Engineer: The surface this antibody Fv covers is a largely helical face of a bacterial MerR family transcriptional regulator, with both hydrophobic and charged side chains.

The target is: MSKVITAKEIASRFNLSYQVINRYTNAGLLQVVSKKGNIRMYDQLITEKRLKQILELINEGYPFVLIRKKIIGI

The starting Fv is: VH: QVQLVQSGGEVKKPGASVKVSCKASGYTLSSSPISWVRQAPGQGLEWMGWIIPFFDDIKYAQKVQGRVSMTIDTHTSTANMELRSLRSDDTAVYYCAKLRLTLSGGVLVGEIYVWGQGTTVTVSS VL: DVVMTQSPLSLPVTLGQPASISCRSSQSLLQSDGNNLLSWFQQRPGQSPRRLIYKASNRASGVPDRFSGSGSGTDFTLKISRVEAEDVGVYYCMQNFEFPYTFGGGTKVEIK

Predicted complex (target, then binder):
Amino acid sequence: MSKVITAKEIASRFNLSYQVINRYTNAGLLQVVSKKGNIRMYDQLITEKRLKQILELINEGYPFVLIRKKIIGI
Amino acid sequence: QVQLVQSGGEVKKPGASVKVSCKASGYTLSSSPISWVRQAPGQGLEWMGWIIPFFDDIKYAQKVQGRVSMTIDTHTSTANMELRSLRSDDTAVYYCAKLRLTLSGGVLVGEIYVWGQGTTVTVSS
Amino acid sequence: DVVMTQSPLSLPVTLGQPASISCRSSQSLLQSDGNNLLSWFQQRPGQSPRRLIYKASNRASGVPDRFSGSGSGTDFTLKISRVEAEDVGVYYCMQNFEFPYTFGGGTKVEIK
């Protein structure tokens, strides 16, 4: 059963800054699945899979714009 | 294969600053993470930090914290490391190194896999 | 910080004979996914380091199969099955388990 976690929990678990989590959510790279008040909630497995896809593209040398395009579509 | 080409060696006085540049030959560094490592004469390797431009993540080793700045200019595909307030014990060969990023147990991990040729920085009066 | 201890510091070897280099960490490098976050690098005289092994046992592209890595947890070994003249240099282990990433002190391999 996939856990629902906060942006703060994502930042801590993956050793990323909270600002990066927010920026990537706003860019459509990470998806909010629900809200608890003003707190954005994410699916842990979906988010981990998405981060792995992003890392593969970074390692291949793709720039940010192209990574976003490949993940989201136009 | 990717090659990292660094700027030439420099001689500096104590208290000065040095900027070492690193550029990928025939490849773009725009989203690529870079680590910096130094080696004092006759000594081993010392990790200085990394920069991951895609995540806006910069980490410095505690020993150089406050004196070092690492940047990547995505337009020129050039990584730069600036070390300020130089001391004689900063005399070393400075390497840039390309990182490969993975998740291991859900934790972001960097693996050094390509090294620049090194830049000798000598700090003497 | 994770302390990485290499032995021996100097390793004179006869051409064609095996060589073995030890690296010990002050804490386990075994991640929850079963990977040991330990790399080996070779630095030939006058050259920059070159990656030989990553994740303790995986040989990097272009590295001869006479090089192998083994170990888990806190104890790791780099082996050269038959030493060649081009293998002269200093060998370093490095942990990438936690910041700051740290290197062993090095093992100098030389032909006797």
């Amino acid at each position: 059963m996939s856990k629902v976690i906060t942006a703060k929990e994502i930042a801590s678990r993956f050793n990323l800054s909270y600002q990066v989590i927010n920026r990537y959510t706003n860019a459509g790279l990470l998806q909010v699945v629900s809200k608890k008040g003003n707190i954005r909630m994410y699916d842990q497995l979906i988010t981990e899979k998405r981060l792995k896809q992003i890392l593969e593209l970074i390692n291949e040398g793709y720039p940010f714009v192209l990574i976003r395009k490949k993940i989201i579509g136009i | 294969q990717v090659q990292l080409v660094q700027s030439g060696g420099e001689v500096k006085k104590p208290g000065a600053s040095v900027k070492v540049s690193c550029k990928a030959s025939g490849y773009t560094l725009s989203s690529s993470p870079i680590s910096w490592v130094r080696q004092a004469p006759g000594q081993g390797l010392e990790w200085m930090g990394w920069i991951i431009p895609f995540f806006d993540d910069i980490k410095y080793a505690q020993k150089v914290q406050g004196r070092v700045s690492m940047t990547i200019d995505t337009h020129t595909s050039t990584a730069n490391m600036e070390l300020r307030s130089l001391r004689s014990d900063d005399t070393a060969v400075y390497y840039c190194a390309k990182l490969r990023l993975t998740l291991s147990g859900g934790v972001l991990v960097g693996e050094i896999y390509v090294w620049g040729q090194g830049t000798t920085v000598t700090v003497s009066s | 910080d994770v302390v990485m201890t290499q032995s021996p510091l100097s390793l004179p070897v006869t051409l064609g004979q095996p060589a073995s280099i030890s690296c010990r960490s002050s804490q386990s490098l075994l991640q929850s996914d079963g990977n040991n976050l330990l790399s080996w690098f070779q630095q030939r005289p006058g050259q920059s380091p070159r990656r030989l092994i990553y994740k303790a046992s995986n040989r990097a592209s272009g590295v001869p199969d006479r090089f192998s890595g083994s170990g888990s947890g806190t104890d790791f070994t780099l082996k050269i099955s038959r030493v060649e003249a081009e293998d002269v240099g200093v060998y370093y282990c490095m942990q990438n388990f936690e910041f700051p990433y740290t290197f062993g002190g090095g093992t100098k391999v030389e032909i006797k």

Analyst: Every structure and binding outcome here is computed, not measured. Numbering runs sequentially along each chain. Binder residues are marked heavy or light, and all others are the target's. Each round starts from the best design so far, the template.

Engineer: Tell me if heavy Y27N/R100Y/V107K compromises binding.

Analyst: It doesn't; predicted binding strengthens, and this becomes the template. Heavy Tyr100 rests against Asn59 as the arginine did, and heavy Lys107 only grazes Arg13 and Phe14. Heavy Asn27 gives up the tyrosine's packing and hydrogen bond with Gly61, and heavy Ser31 loses its bond to the Tyr62 backbone. These contacts don't explain the gain.

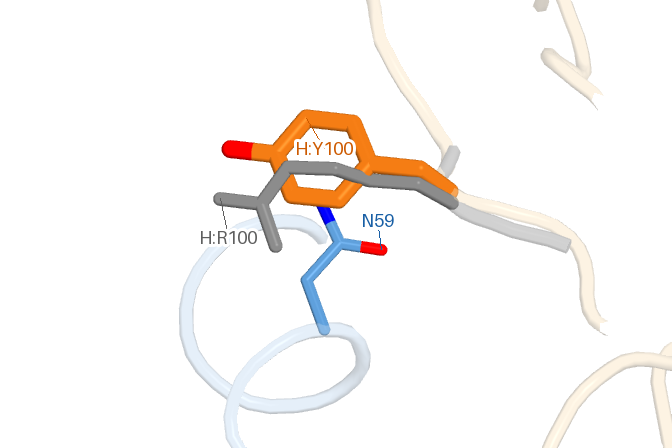
Heavy R100Y beside target Asn59, with the old side chain gray, the new one orange and the target blue. Only one of the repeated predictions is pictured each time, with dashes for its possible hydrogen bonds; the text goes by what most predictions agree on, which may be fewer bonds.

Engineer: Which direction does binding move with heavy F55A/L103D?

Analyst: Sharply downward in the prediction, with no reliable placement of the binder. Heavy Phe55 lay against Leu16, Val20, Tyr24, Leu55 and Ile58, and heavy Leu103 against Phe14, Glu48, Leu51, Lys52 and Leu55. Alanine probably leaves a cavity, while aspartate brings charge to a mostly oily patch. Either could be responsible.

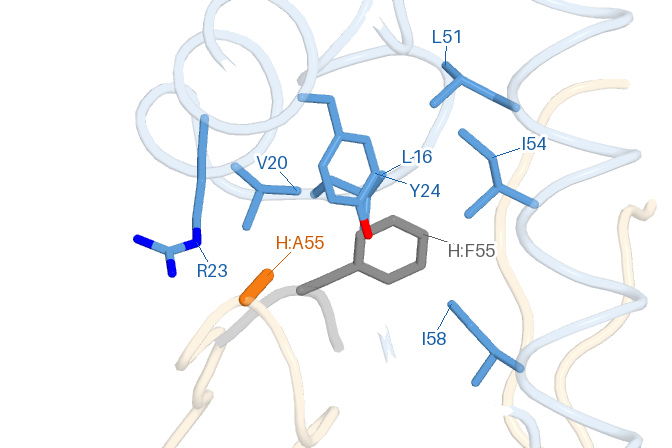
Heavy F55A with target Leu16, Val20, Tyr24 and Ile58.

Engineer: Could heavy K107I give the binder a tighter hold?

Analyst: No, the modelled hold stays similar, so the template keeps lysine. Isoleucine just brushes Arg13, where lysine brushed Arg13 and Phe14. The position seems too peripheral for its charge to matter much.

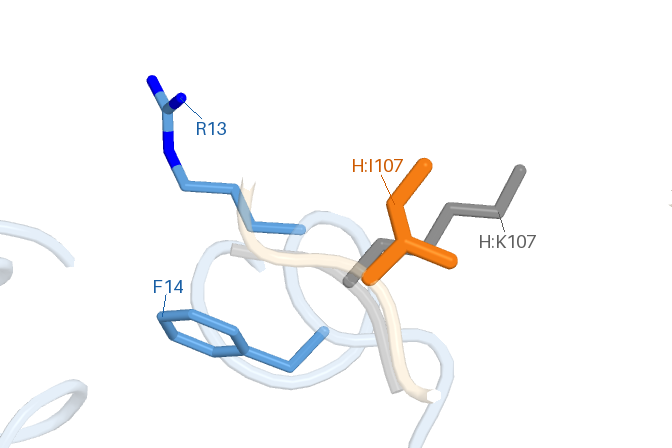
Heavy K107I near target Arg13 and Phe14.

Engineer: Following heavy D57I, how does the binder compare with the template?

Analyst: It is predicted to bind comparably, and the swap isn't kept. Aspartate skimmed Asn15, and isoleucine skims Leu16 too, apparently burying too little to help. Contact with Val20 passes from heavy Phe55 to heavy Asp56.

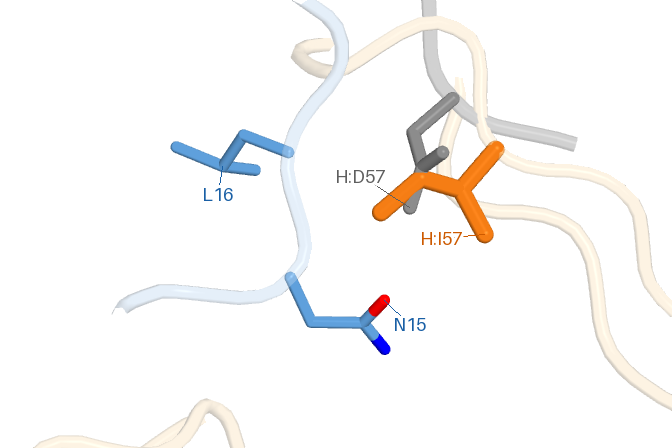
Heavy D57I near target Asn15 and Leu16.

Engineer: Assume heavy G106L is introduced. Is binding predicted to drop?

Analyst: No, it's predicted to rise, and the swap joins the template. Glycine hardly reached the target, whereas leucine lies against Arg13 and Glu48, plausibly using the nonpolar stems of those charged side chains. Heavy Phe55 and heavy Leu108 also pick up Phe14, though the former leaves Val20.

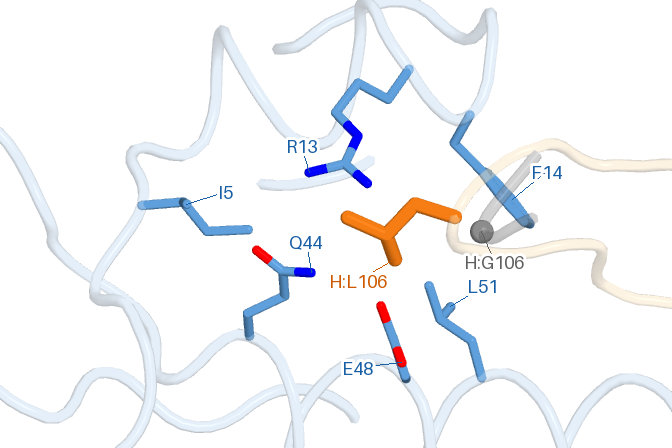
Heavy G106L among target Arg13, Phe14, Gln44 and Glu48.

Engineer: Tell me if heavy F55R/L99D/T102M compromises binding.

Analyst: Yes, predicted binding suffers badly, and no dependable complex emerges. Heavy Leu99 and heavy Thr102 had only glancing contact, with Asn59 and Leu55 respectively. Putting arginine's charge into the hydrophobic seat of heavy Phe55 is a likely cause, but the other swaps could disturb their own loop.

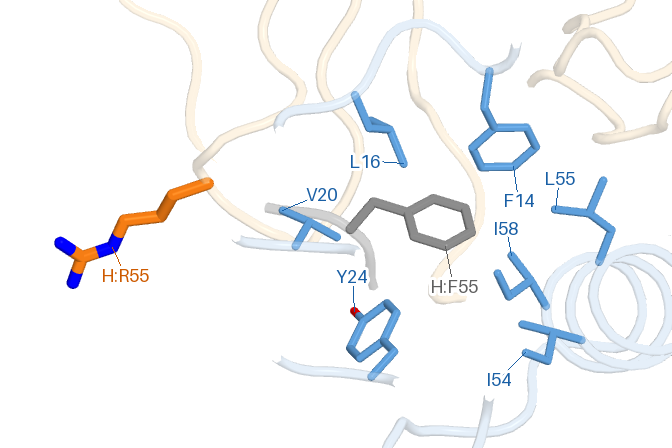
Heavy F55R laid onto the earlier design's pose, with target Phe14, Leu16, Tyr24, Leu55 and Ile58.

Engineer: Which way does binding move with heavy T28E/L108S?

Analyst: Far downward, by prediction, leaving the binding arrangement uncertain. Heavy Thr28 had no lasting contact, while heavy Leu108 covered Phe14 and Leu55. Small, polar serine probably can't replace that cover, although the swaps aren't tested separately.

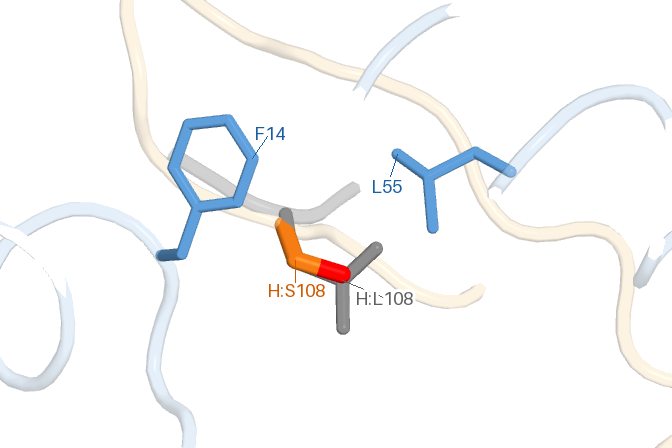
Heavy L108S with target Phe14 and Leu55.

Engineer: Could heavy Y100F/L106N tighten the hold?

Analyst: No, the computed hold is much looser. Heavy Phe100 still meets Asn59. Heavy Asn106 trades Arg13 for Phe14 and hydrogen-bonds to Glu48. Elsewhere, heavy Phe55 shifts from Phe14 to Val20 and Ile54, heavy Asp57 leaves Leu16, and heavy Lys59 loses its bond to Asn15. The new polar contact may not repay the lost leucine packing, but the missing tyrosine hydroxyl could also matter.

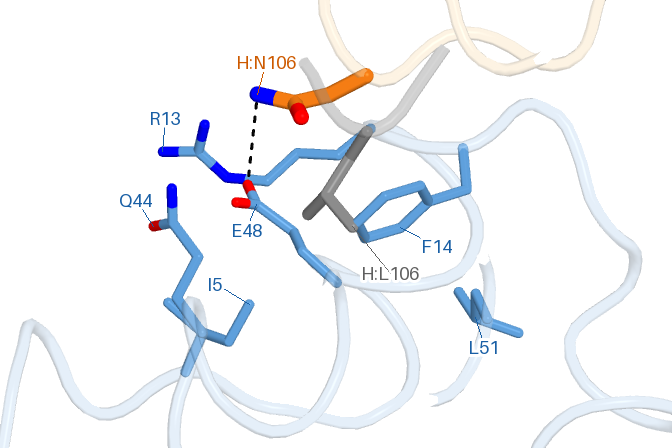
Heavy L106N among target Arg13, Phe14 and Glu48.

Engineer: Following heavy F54H/G105T, how does binding compare with the template's?

Analyst: It is predicted to be better, and both swaps carry forward. Heavy Phe54 pressed against Tyr24, Ile54, Ile58, Phe64 and Ile67. Histidine keeps Ile58, adds Pro63 and hydrogen-bonds to the Tyr62 backbone, which a phenyl ring cannot do. Its own backbone bonds to Arg23 as well as Tyr24. Heavy Thr105 makes a backbone bond to Glu48, which glycine scarcely touched, and heavy Leu106 pairs backbones with Phe14. The added bonds may explain the gain, but neither swap can take sole credit.

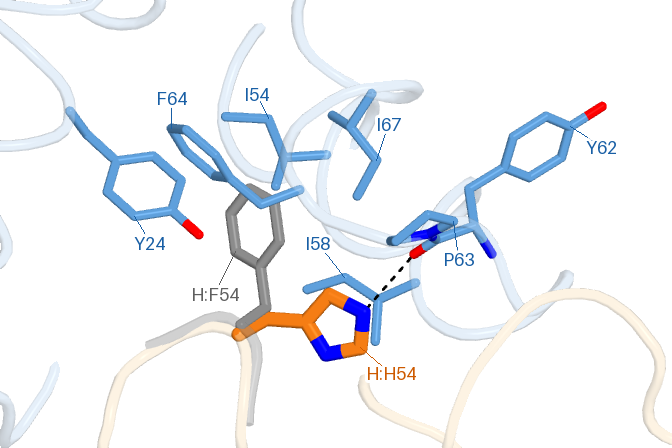
Heavy F54H with target Tyr24, Ile58, Tyr62, Pro63 and Phe64.

Engineer: Suppose heavy K59H goes in. Is binding predicted to drop?

Analyst: Yes, it's predicted to drop. Lysine lay along Asn15 and hydrogen-bonded to its backbone, while histidine hardly reaches it, presumably being too short. Heavy His54 also loses its bond to Arg23. Light Phe99 gains contact with Asn15, apparently without compensating.

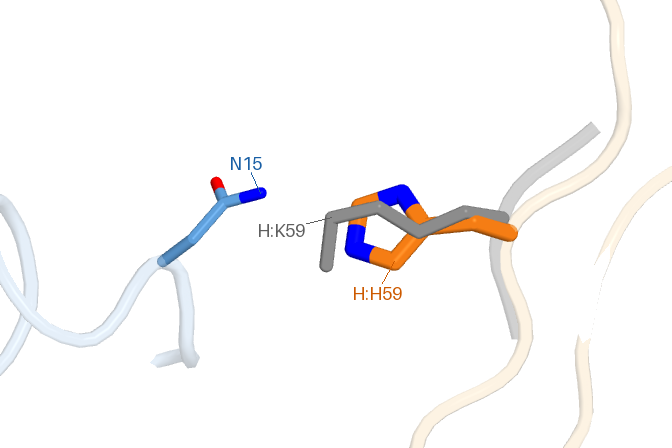
Heavy K59H beside target Asn15.

Engineer: Tell me if heavy L103Y/L106F compromises binding.

Analyst: Yes, severely, according to the prediction. Heavy Tyr103 retains Phe14 and Leu55 but loses Glu48 and Lys52. Heavy Phe106 touches Arg13 and Phe14 but gives up Gln44, Glu48 and the backbone bond to Phe14. The rings may fit poorly where the leucines sat, suggesting that hydrophobicity alone isn't enough.

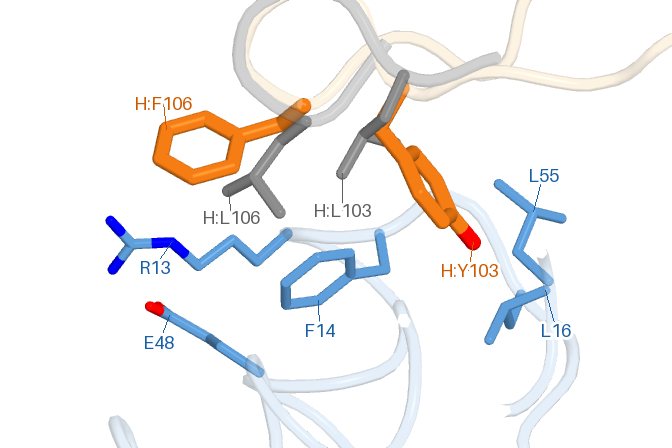
Heavy L103Y/L106F, with the old binder laid onto the new pose, near target Arg13, Phe14, Glu48 and Leu55.

Engineer: Which direction does binding move with heavy L29E?

Analyst: Nowhere; predicted binding stays about flat, and the template stands. Leucine leaned on Gly61 and Tyr62, while glutamate merely grazes Gly61, so that packing seems to contribute little.

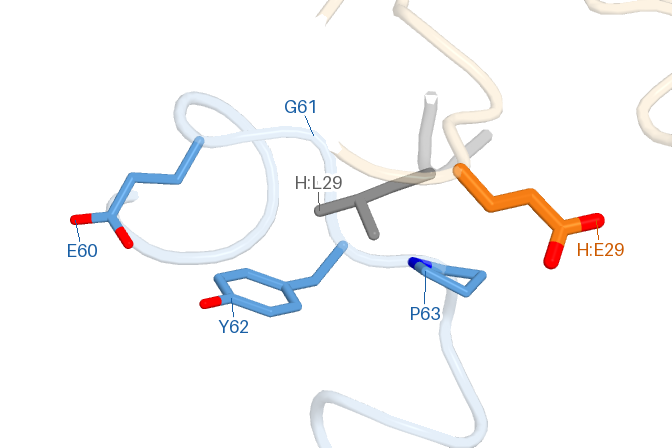
Heavy L29E near target Glu60, Gly61, Tyr62 and Pro63.

Engineer: Could heavy F55L/T105E give a tighter hold?

Analyst: No, a looser one is expected. Leucine at heavy position 55 keeps Leu16 and Ile58 but loses target Phe14, Val20, Tyr24 and Leu55. The backbone of heavy Glu105 bonds to Arg13 instead of Glu48. An underfilled pocket is a plausible cause, though the glutamate may contribute.

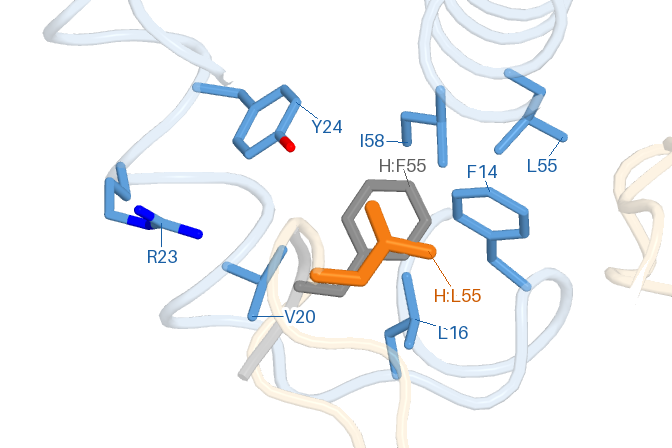
Heavy F55L with target Phe14, Leu16, Val20, Tyr24 and Ile58.

Engineer: Following heavy F55L/L106I, how does the binder compare with the template?

Analyst: Its predicted binding is far worse. Of the phenylalanine's partners, leucine now keeps only Leu16. Heavy Ile106 meets Arg13 and Phe14 but loses Gln44, Glu48 and the backbone bond. The fall is steeper than in the previous round, hinting that isoleucine's branch next to the backbone is awkward here, though neither round isolates a swap.

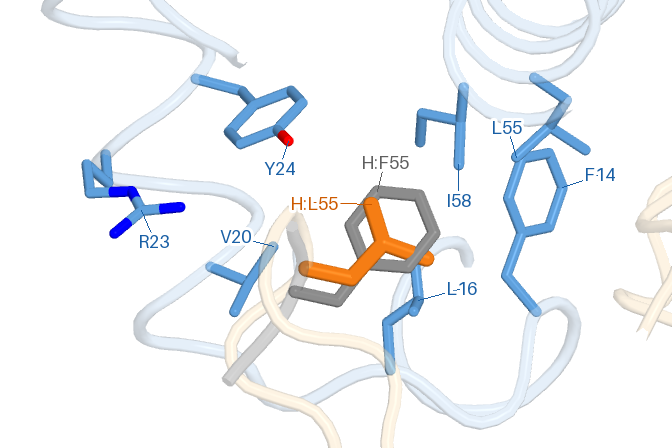
Heavy F55L among target Leu16, Tyr24, Leu55 and Ile58.

Engineer: Assume heavy L103R/L106R is introduced. Is binding predicted to drop?

Analyst: Yes, a drop is predicted. Heavy Arg103 keeps only Phe14, losing Glu48, Lys52 and Leu55. Heavy Arg106 leaves Gln44 and Glu48, hydrogen-bonds to Ser12 and puts its positive charge close to Arg13. Repulsion and lost packing probably outweigh the new bond.

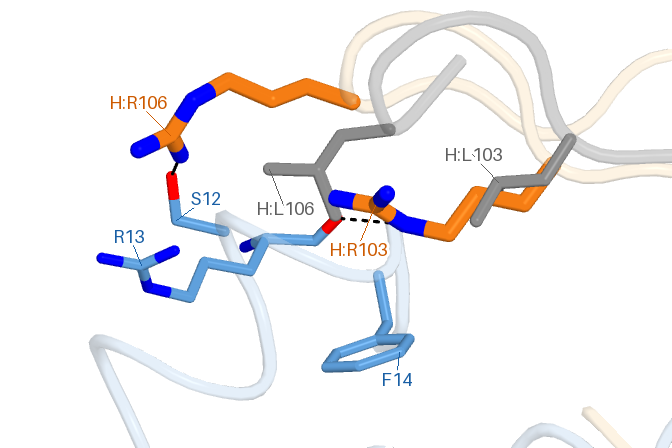
Heavy L103R/L106R, with the old binder laid onto the new pose, near target Ser12, Arg13 and Phe14.

Engineer: Which design comes out best overall?

Analyst: The one carrying heavy Y27N/F54H/R100Y/G105T/G106L/V107K. It is predicted to bind far better than the start, with a confidently modelled interface.

Its sequence is: VH: QVQLVQSGGEVKKPGASVKVSCKASGNTLSSSPISWVRQAPGQGLEWMGWIIPHFDDIKYAQKVQGRVSMTIDTHTSTANMELRSLRSDDTAVYYCAKLYLTLSTLKLVGEIYVWGQGTTVTVSS VL: DVVMTQSPLSLPVTLGQPASISCRSSQSLLQSDGNNLLSWFQQRPGQSPRRLIYKASNRASGVPDRFSGSGSGTDFTLKISRVEAEDVGVYYCMQNFEFPYTFGGGTKVEIK

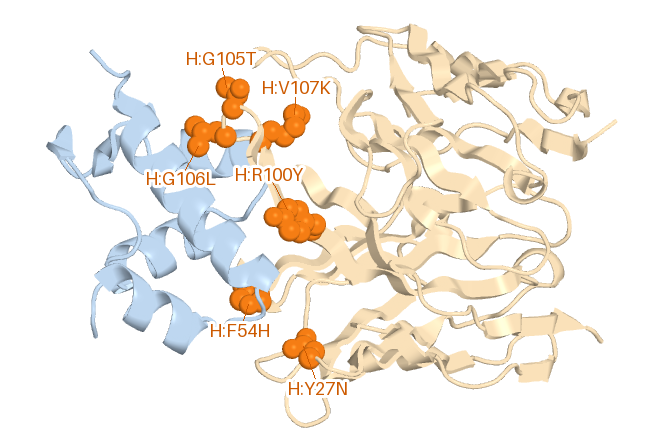
The final complex, with the target pale blue, the binder pale orange and side chains that differ from the start as orange spheres.

Engineer: What does this target want from a binder?

Analyst: The predictions favor closely fitted hydrophobic side chains over Phe14, Leu16, Tyr24, Leu55 and Ile58, supplied by heavy Phe55 and leucines at heavy 101, 103 and 108. Heavy Leu106 extends that cover toward Arg13 and Glu48, and is the only gain traced to a single swap.

Around this core they favor polar anchors, most clearly the long reach of heavy Lys59 to the Asn15 backbone. Heavy His54 and heavy Thr105 are supported as a pair. Heavy Asp56 forms a salt bridge with Arg23 and heavy Tyr100 rests on Asn59, though neither is tested alone. Heavy positions 29, 57 and 107 each tolerate a change of charge.

The predictions argue against shrinking or charging heavy Phe55, shortening heavy Lys59, making heavy 108 small and polar, putting charges or rings at heavy 103, and replacing heavy Leu106, even with isoleucine. Apart from the lysine, those warnings come from combined swaps, so each is less certain than the overall pattern: a snug nonpolar center with hydrogen bonds around its rim.